Q: Which surface of the target, an acyl dehydratase from Actinomycetes, does this 72-residue minibinder cover?

Target: MEAELTTFIGRELEAFDRHITRDAIGRFASAIGETNPIYHDAERARATGMKDVPVPPTFLITLEIDHRDTLRFIRELGLDAATVLHGEQVFYFRSAIYAGDRVRVQRSITGAGAKSKTLGYILTSNLFLREGEVVATSECTWLVGTEGIAHD

Starting binder: MRRFRLVRRSSRDGGTRRRRRLTAPLNPDERAYVEAELRDDGTLKVRMVLVGADDTPDAMLALNELVREILA

Folding the sequences together gives this model.
């Protein structure tokens, strides 16, 4: 079980490109109940000195996975997506990201193992690049139930 | 509504916000929380810890507010 999870460490996941739009930021903001006009109105954002509507910090989660397909990588690893929970998310921002930016996401599995007899984890790490420069990185902890995995 | 604690360091040049950190608990036992830290190298670190919680949108909103305050 634990040895099976650790075999994923070092695995690189498919890299992809994302175009960040005002509409996507606005829908994300609405979905989490964020009403600050800077996320919904470019003129209001620019009035505060911003280039355009800014990416809210947790928006990057939507770039690294599609929320309708959030657990695809889990299924591709042969794991039961129904047991997966999002445990911890950390972002490091080196520069601001705005609507209109194009960002490449490079993802990898950098940790995996047991937390208890019935609970495992997978740690994913992401680089977010704009025009070849790393503008942000993230680390995400995924918790996985191991009872369904204990067979074989 | 705002449940955060400011953790500051002395400024060496009178206006620089170095190693400023704010945290806000998401539940009474504080196992779930959000945190924002403006590091000395200008990097903004943000953290969201959900202990199996299913109130992720509320956590994201709280984190947005924390980040706006640390950058103000």
């Amino acid at each position: 079980m634990e040895a099976e999870l650790t075999t994923f460490i070092g695995r690189e996941l498919e890299a992809f490109d994302r175009h960040i739009t005002r509409d996507a930021i606005g829908r994300f903001a609405s979905a989490i109940g964020e009403t600050n006009p800077i996320y919904h109105d470019a003129e209001r954002a620019r009035a505060t000195g911003m280039k355009d509507v800014p990416v809210p910090p947790t928006f990057l989660i939507t770039l690294e996975i599609d929320h309708r397909d959030t657990l695809r990588f889990i299924r591709e690893l042969g794991l039961d997506a129904a047991t997966v929970l999002h445990g911890e998310q950390v972002f490091y921002f080196r520069s601001a990201i705005y609507a209109g930016d194009r960002v490449r996401v490079q993802r990898s599995i950098t940790g995996a193992g047991a937390k208890s007899k019935t609970l495992g984890y997978i740690l994913t790490s992401n680089l977010f690049l704009r025009e070849g420069e790393v503008v942000a990185t993230s680390e995400c902890t995924w918790l996985v139930g191991t009872e369904g995995i204990a067979h074989d | 509504m705002r449940r955060f604690r400011l953790v500051r360091r002395s400024s060496r040049d009178g206006g620089t916000r170095r190693r400023r950190r704010l945290t806000a608990p998401l539940n009474p036992d504080e196992r779930a929380y959000v945190e924002a830290e403006l590091r000395d190298d200008g990097t903004l670190k943000v953290r969201m810890v959900l202990v199996g919680a299913d109130d992720t949108p509320d956590a994201m909103l709280a984190l947005n507010e924390l980040v706006r305050e640390i950058l103000a």

A: It covers an exposed strand edge and a neighbouring patch of helices and loops. The binder's third strand pairs with the target's backbone from Gly87 to Phe93, while its helix lies across target Phe28, Ile32, Glu34, Pro57 and Thr58. All structures and outcomes here are computed predictions, not measurements.

Q: With the starting design as the incumbent, what does L44F+L50M do?

A: Binder Leu44 packs against target Phe93 and pairs with its backbone; binder Leu50 makes a backbone hydrogen bond to target Gly87. The mutant comes out behind in the prediction. Phenylalanine keeps the contacts at 44, but methionine loses the bond at 50, possibly fraying the pairing. Either substitution could be responsible.

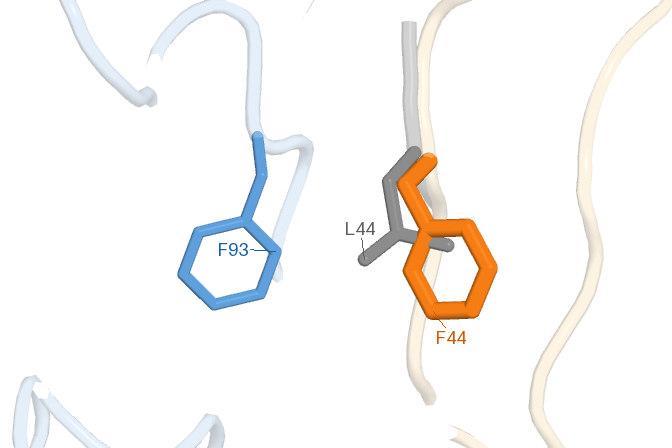
L44F beside target Phe93, with the old side chain gray, the new one orange and target residues blue. Here and below, any dashes link polar atoms that lie close in one sampled model; some don't hold up in repeat predictions, and the text doesn't count them.

Q: What about L61H?

A: Binder Leu61 rests on target Gly33 and Glu34. The prediction puts this mutant behind. Histidine hydrogen-bonds to that glutamate while binder Asn64 stops doing so, suggesting competition for one partner.

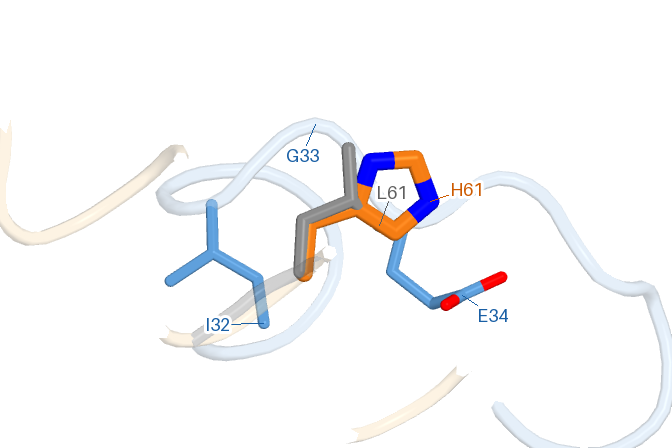
L61H with target Ile32, Gly33 and Glu34.

Q: And L44I+L50T?

A: The leucines meet target Phe93 and Gly87, respectively, and their replacement comes out behind. Both backbone bonds survive, while binder Thr43 shifts from target Tyr92 to Arg94 and binder Arg39 reaches the tyrosine. No clear cause emerges.

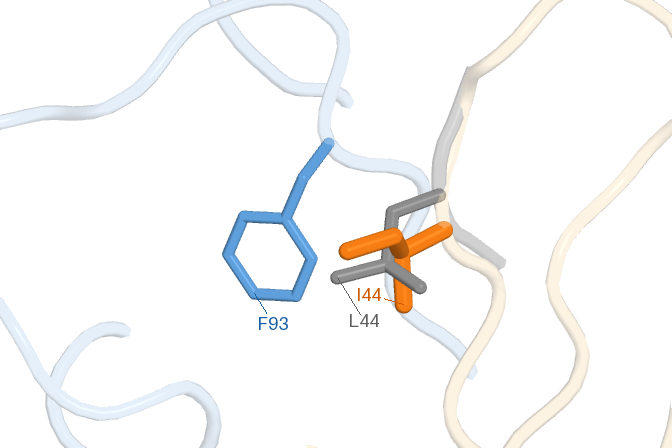
L44I beside target Phe93.

Q: How does L44I fare alone?

A: Changing just the leucine on target Phe93 also leaves the design behind. Isoleucine keeps those contacts, but binder Thr43 trades target Tyr92 for Phe93, and binder Asn64 loses its hydrogen bond. Branching near the backbone may alter the fit.

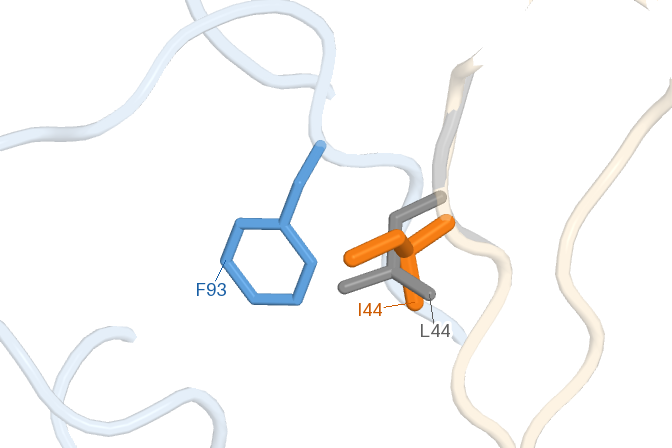
L44I against target Phe93.

Q: What happens with R47K+P57I?

A: Binder Arg47 forms a salt bridge with target Glu88 and touches Val90; binder Pro57 sits on target Ile32. The mutant comes out about level, so the incumbent stays. Lysine preserves the bridge, probably the important feature, while isoleucine only grazes target Ala31.

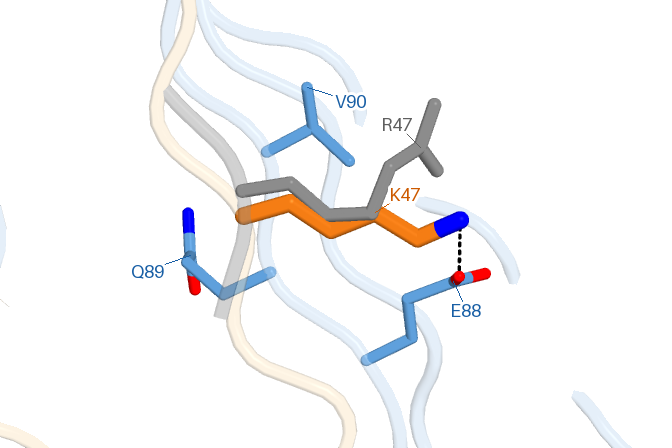
R47K with target Glu88, Gln89 and Val90.

Q: And with L44E+K45R?

A: Binder Leu44 contacts target Phe93, and binder Lys45 lies across target Val90 and Tyr92. This pair falls far behind in the prediction. The binder cannot be placed reliably, so its new contacts are unknown; a charge beside a hydrophobic ring is one plausible cause.

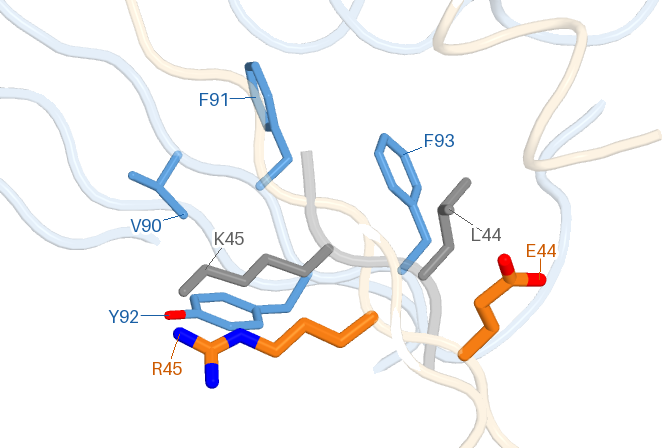
L44E+K45R laid onto the earlier design's pose, with target Val90 through Phe93.

Q: What does M48I do?

A: Binder Met48 pairs with the backbone of target Gln89. Isoleucine comes out behind. It keeps that bond, so the contacts leave the result unexplained.

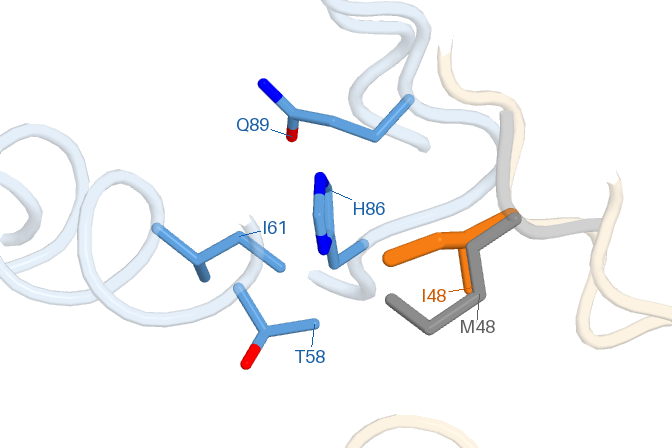
M48I with target Thr58, Ile61, His86 and Gln89.

Q: How about M48L+M60F?

A: Binder Met48 offers that backbone bond, while binder Met60 touches target Phe28, Ile32 and Thr58. The mutant comes out ahead in the prediction and becomes the incumbent. Leucine adds packing against target Thr58, Gln89 and Phe91; phenylalanine keeps its predecessor's partners and reaches target Ile61. Together they seem to fill the largely hydrophobic space between the target's strand and helices.

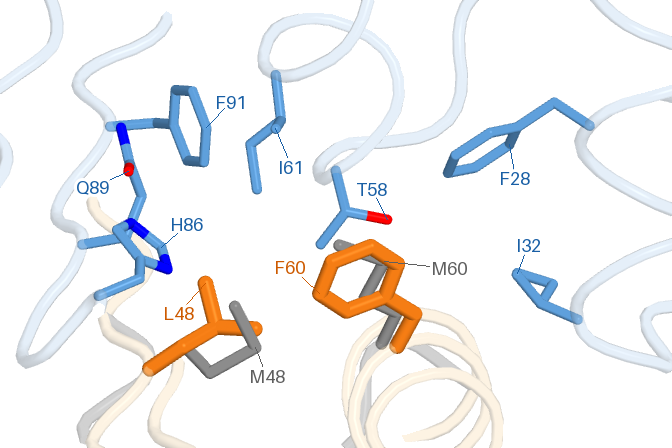
M48L+M60F with target Phe28, Ile32, Thr58, Ile61, Gln89 and Phe91.

Q: What does N64H do to this incumbent?

A: Binder Asn64 hydrogen-bonds to target Glu34. Its replacement lands far behind. Histidine presses on target Ile32 and Thr58 without that bond, and binder Leu48 loses target Thr58 and Phe91, suggesting that the ring disturbs the packing here.

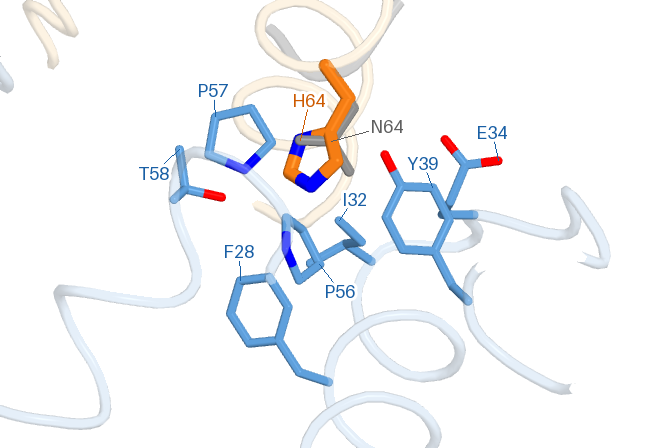
N64H with target Ile32, Glu34 and Thr58.

Q: And K45I+L63V?

A: Binder Lys45 covers target Val90 and Tyr92, whereas binder Leu63 only brushes target Pro57 and Thr58. The prediction puts the pair ahead, and both substitutions carry forward. Isoleucine retains only the tyrosine, which binder Thr43 no longer packs against. Valine settles onto target Pro57 and Thr58, perhaps because a shorter side chain lets the helix approach, though neither substitution is isolated.

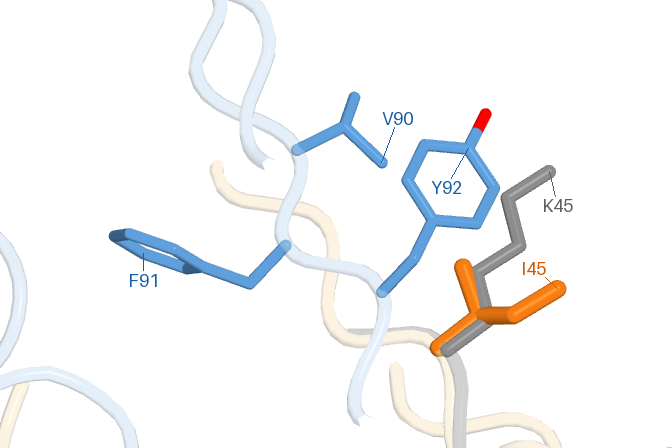
K45I with target Val90, Phe91 and Tyr92.

Q: What comes of L48N+L50I?

A: Binder Leu48 nestles against target Thr58, Gln89 and Phe91; binder Leu50 now just skims target Gly87. The mutant comes out far behind. Asparagine keeps only the backbone bond, and isoleucine finds no stable partner. Lost hydrophobic packing probably contributes.

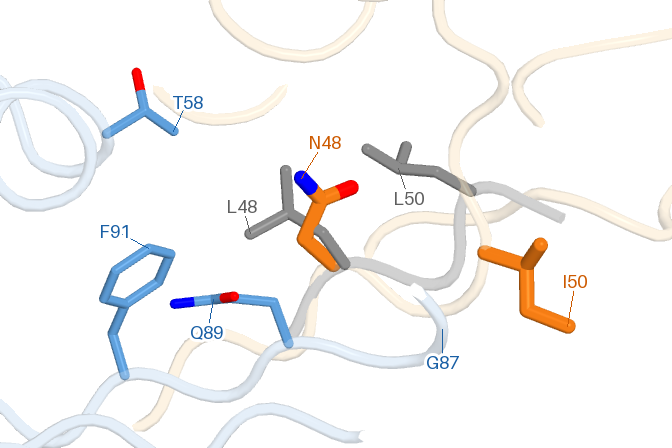
L48N+L50I with target Thr58, Gly87, Gln89 and Phe91.

Q: What about N64H with K45I+L63V in place?

A: Binder Asn64 still bonds to target Glu34. This time histidine comes out ahead and joins the incumbent. It keeps that bond, hydrogen-bonds to the side chain and backbone of target Thr58, and packs along Pro56 through Thr58. Binder Val63 gives up its packing there, while binder Leu50 gains target His86. The smaller neighbour at 63 may give the ring room.

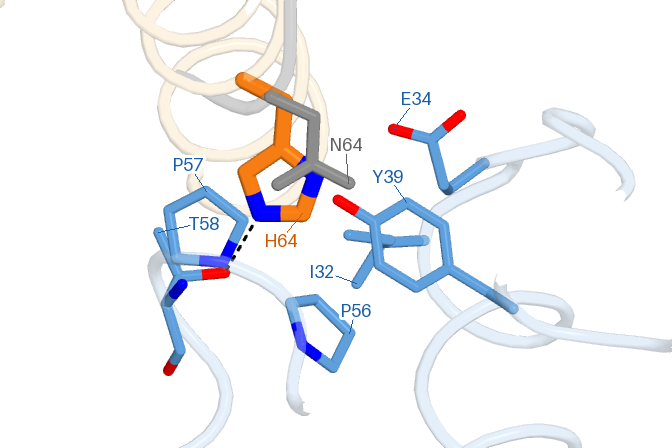
N64H with target Glu34, Pro56, Pro57 and Thr58.

Q: How does T43S+L48V fare?

A: Binder Thr43 hardly meets target Tyr92 and Phe93, while binder Leu48 sits against target Thr58, Gln89 and Phe91. Far behind is where the prediction places this mutant. Serine has no lasting contact, and valine keeps only the backbone bond, probably being too short to pack.

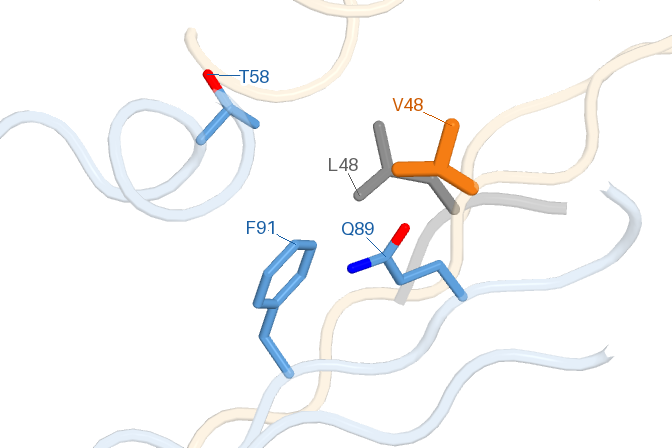
L48V with target Thr58, Gln89 and Phe91.

Q: And L44F by itself?

A: Binder Leu44 still lies against target Phe93. The mutant comes out far behind. Phenylalanine makes the same contacts, so they offer no explanation.

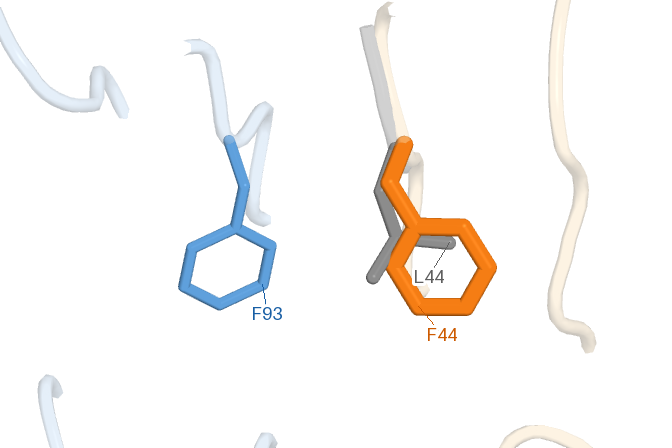
L44F beside target Phe93.

Q: What does I45Y+V67L do?

A: Binder Ile45 touches target Tyr92, and binder Val67 touches target Pro57. Enlarging both puts the design far behind. Those contacts persist and tyrosine adds target Val90, but target Thr58 loses its packing with binder Leu48 and its backbone bond to binder His64. Extra bulk may shift the binder.

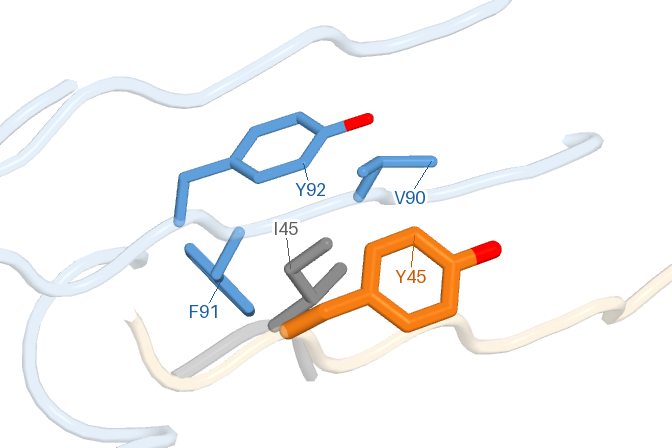
I45Y with target Val90, Phe91 and Tyr92.

Q: And V67A?

A: Trimming the valine that rests on target Pro57 leaves the mutant far behind in the prediction. Alanine scarcely reaches the proline, and binder His64 gains target Ile32 but loses its bond to Glu34. Valine may help hold the helix in position.

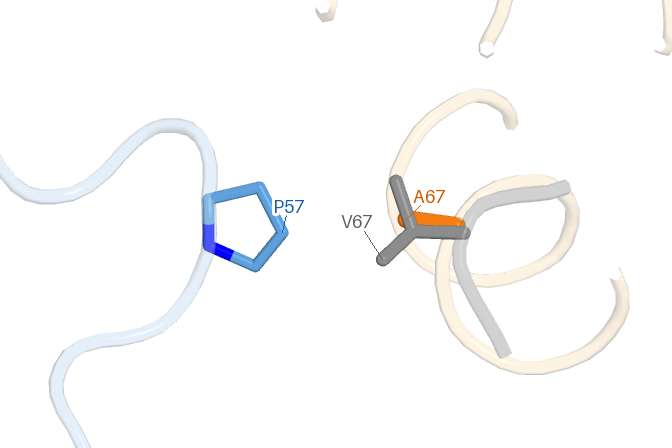
V67A beside target Pro57.

Q: What happens with L48Y+L61Y?

A: Binder Leu48 contacts target Thr58, Gln89 and Phe91; binder Leu61 spans target Ile32 through Glu34. The pair comes out far behind. Binder Tyr48 packs against target Ile61 and Gln89 instead, binder Tyr61 loses target Glu34, and binder His64 loses its bonds to target Thr58. The rings may be too large for this fit.

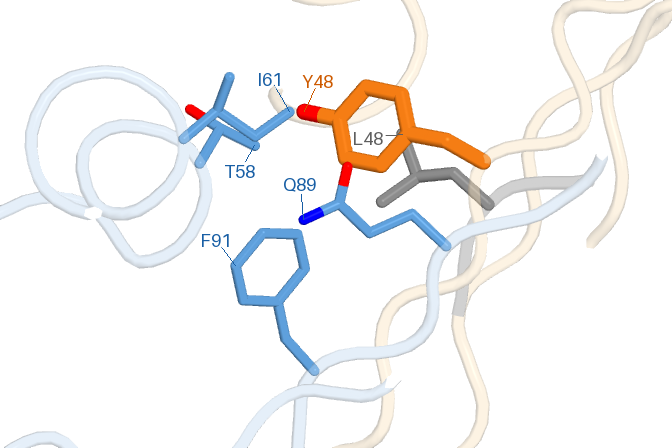
L48Y with target Thr58, Ile61, Gln89 and Phe91.

Q: How about T43V+R47N?

A: Binder Thr43 grazes target Tyr92 and Phe93, while binder Arg47 bridges to target Glu88 and touches Val90. In the prediction, this mutant falls far behind. Valine gains packing on the tyrosine, but asparagine replaces the salt bridge with a hydrogen bond, and binder Leu48 loses target Thr58. Removing the charge plausibly contributes.

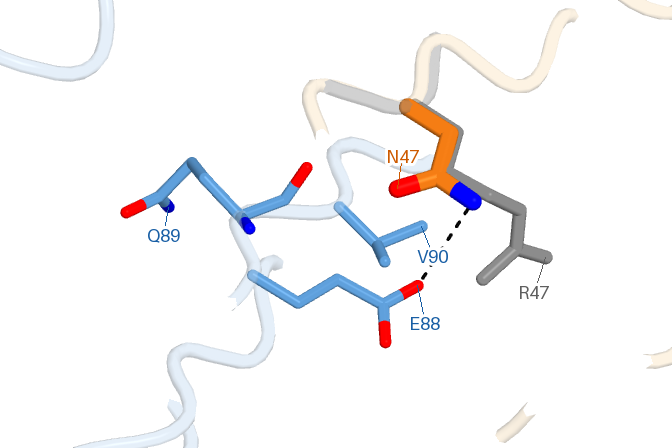
R47N with target Glu88, Gln89 and Val90.

Q: Which design is best overall?

A: The one carrying K45I+M48L+M60F+L63V+N64H comes out far ahead of the start, with a confidently predicted interface.

Final binder: MRRFRLVRRSSRDGGTRRRRRLTAPLNPDERAYVEAELRDDGTLIVRLVLVGADDTPDAFLAVHELVREILA

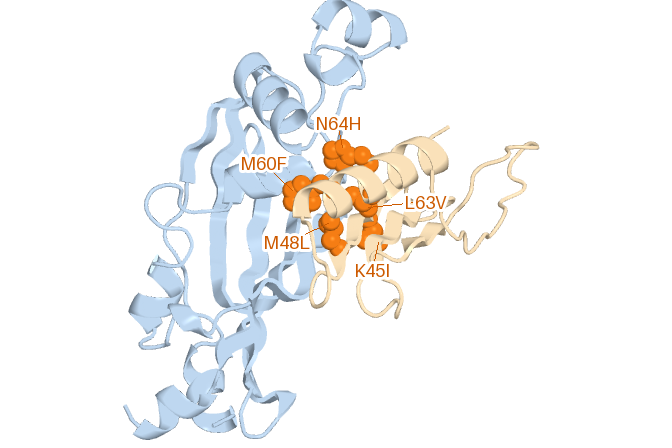
The final complex, with the target pale blue, the binder pale orange and side chains that differ from the start as orange spheres.

Q: What does this target want from a binder?

A: The predictions favor backbone pairing from binder positions 44, 46, 48 and 50 to target Phe93, Phe91, Gln89 and Gly87. On that binder strand, they prefer leucine at 44 and 48, and apparently a positive charge at 47 facing target Glu88.

On the binder's helix, they favor phenylalanine at 60 for the hydrophobic patch, introduced together with leucine at 48, and valine at 67 against target Pro57. Histidine at 64 can link target Glu34 and Thr58, but it comes out ahead only with K45I+L63V present, so a substitution's value depends on its background.

They disfavor isoleucine or phenylalanine at binder position 44, isoleucine at 48, histidine at 61 and alanine at 67. Paired substitutions also caution against a negative charge at 44, losing the charge at 47, and polar, shorter or aromatic side chains at 48.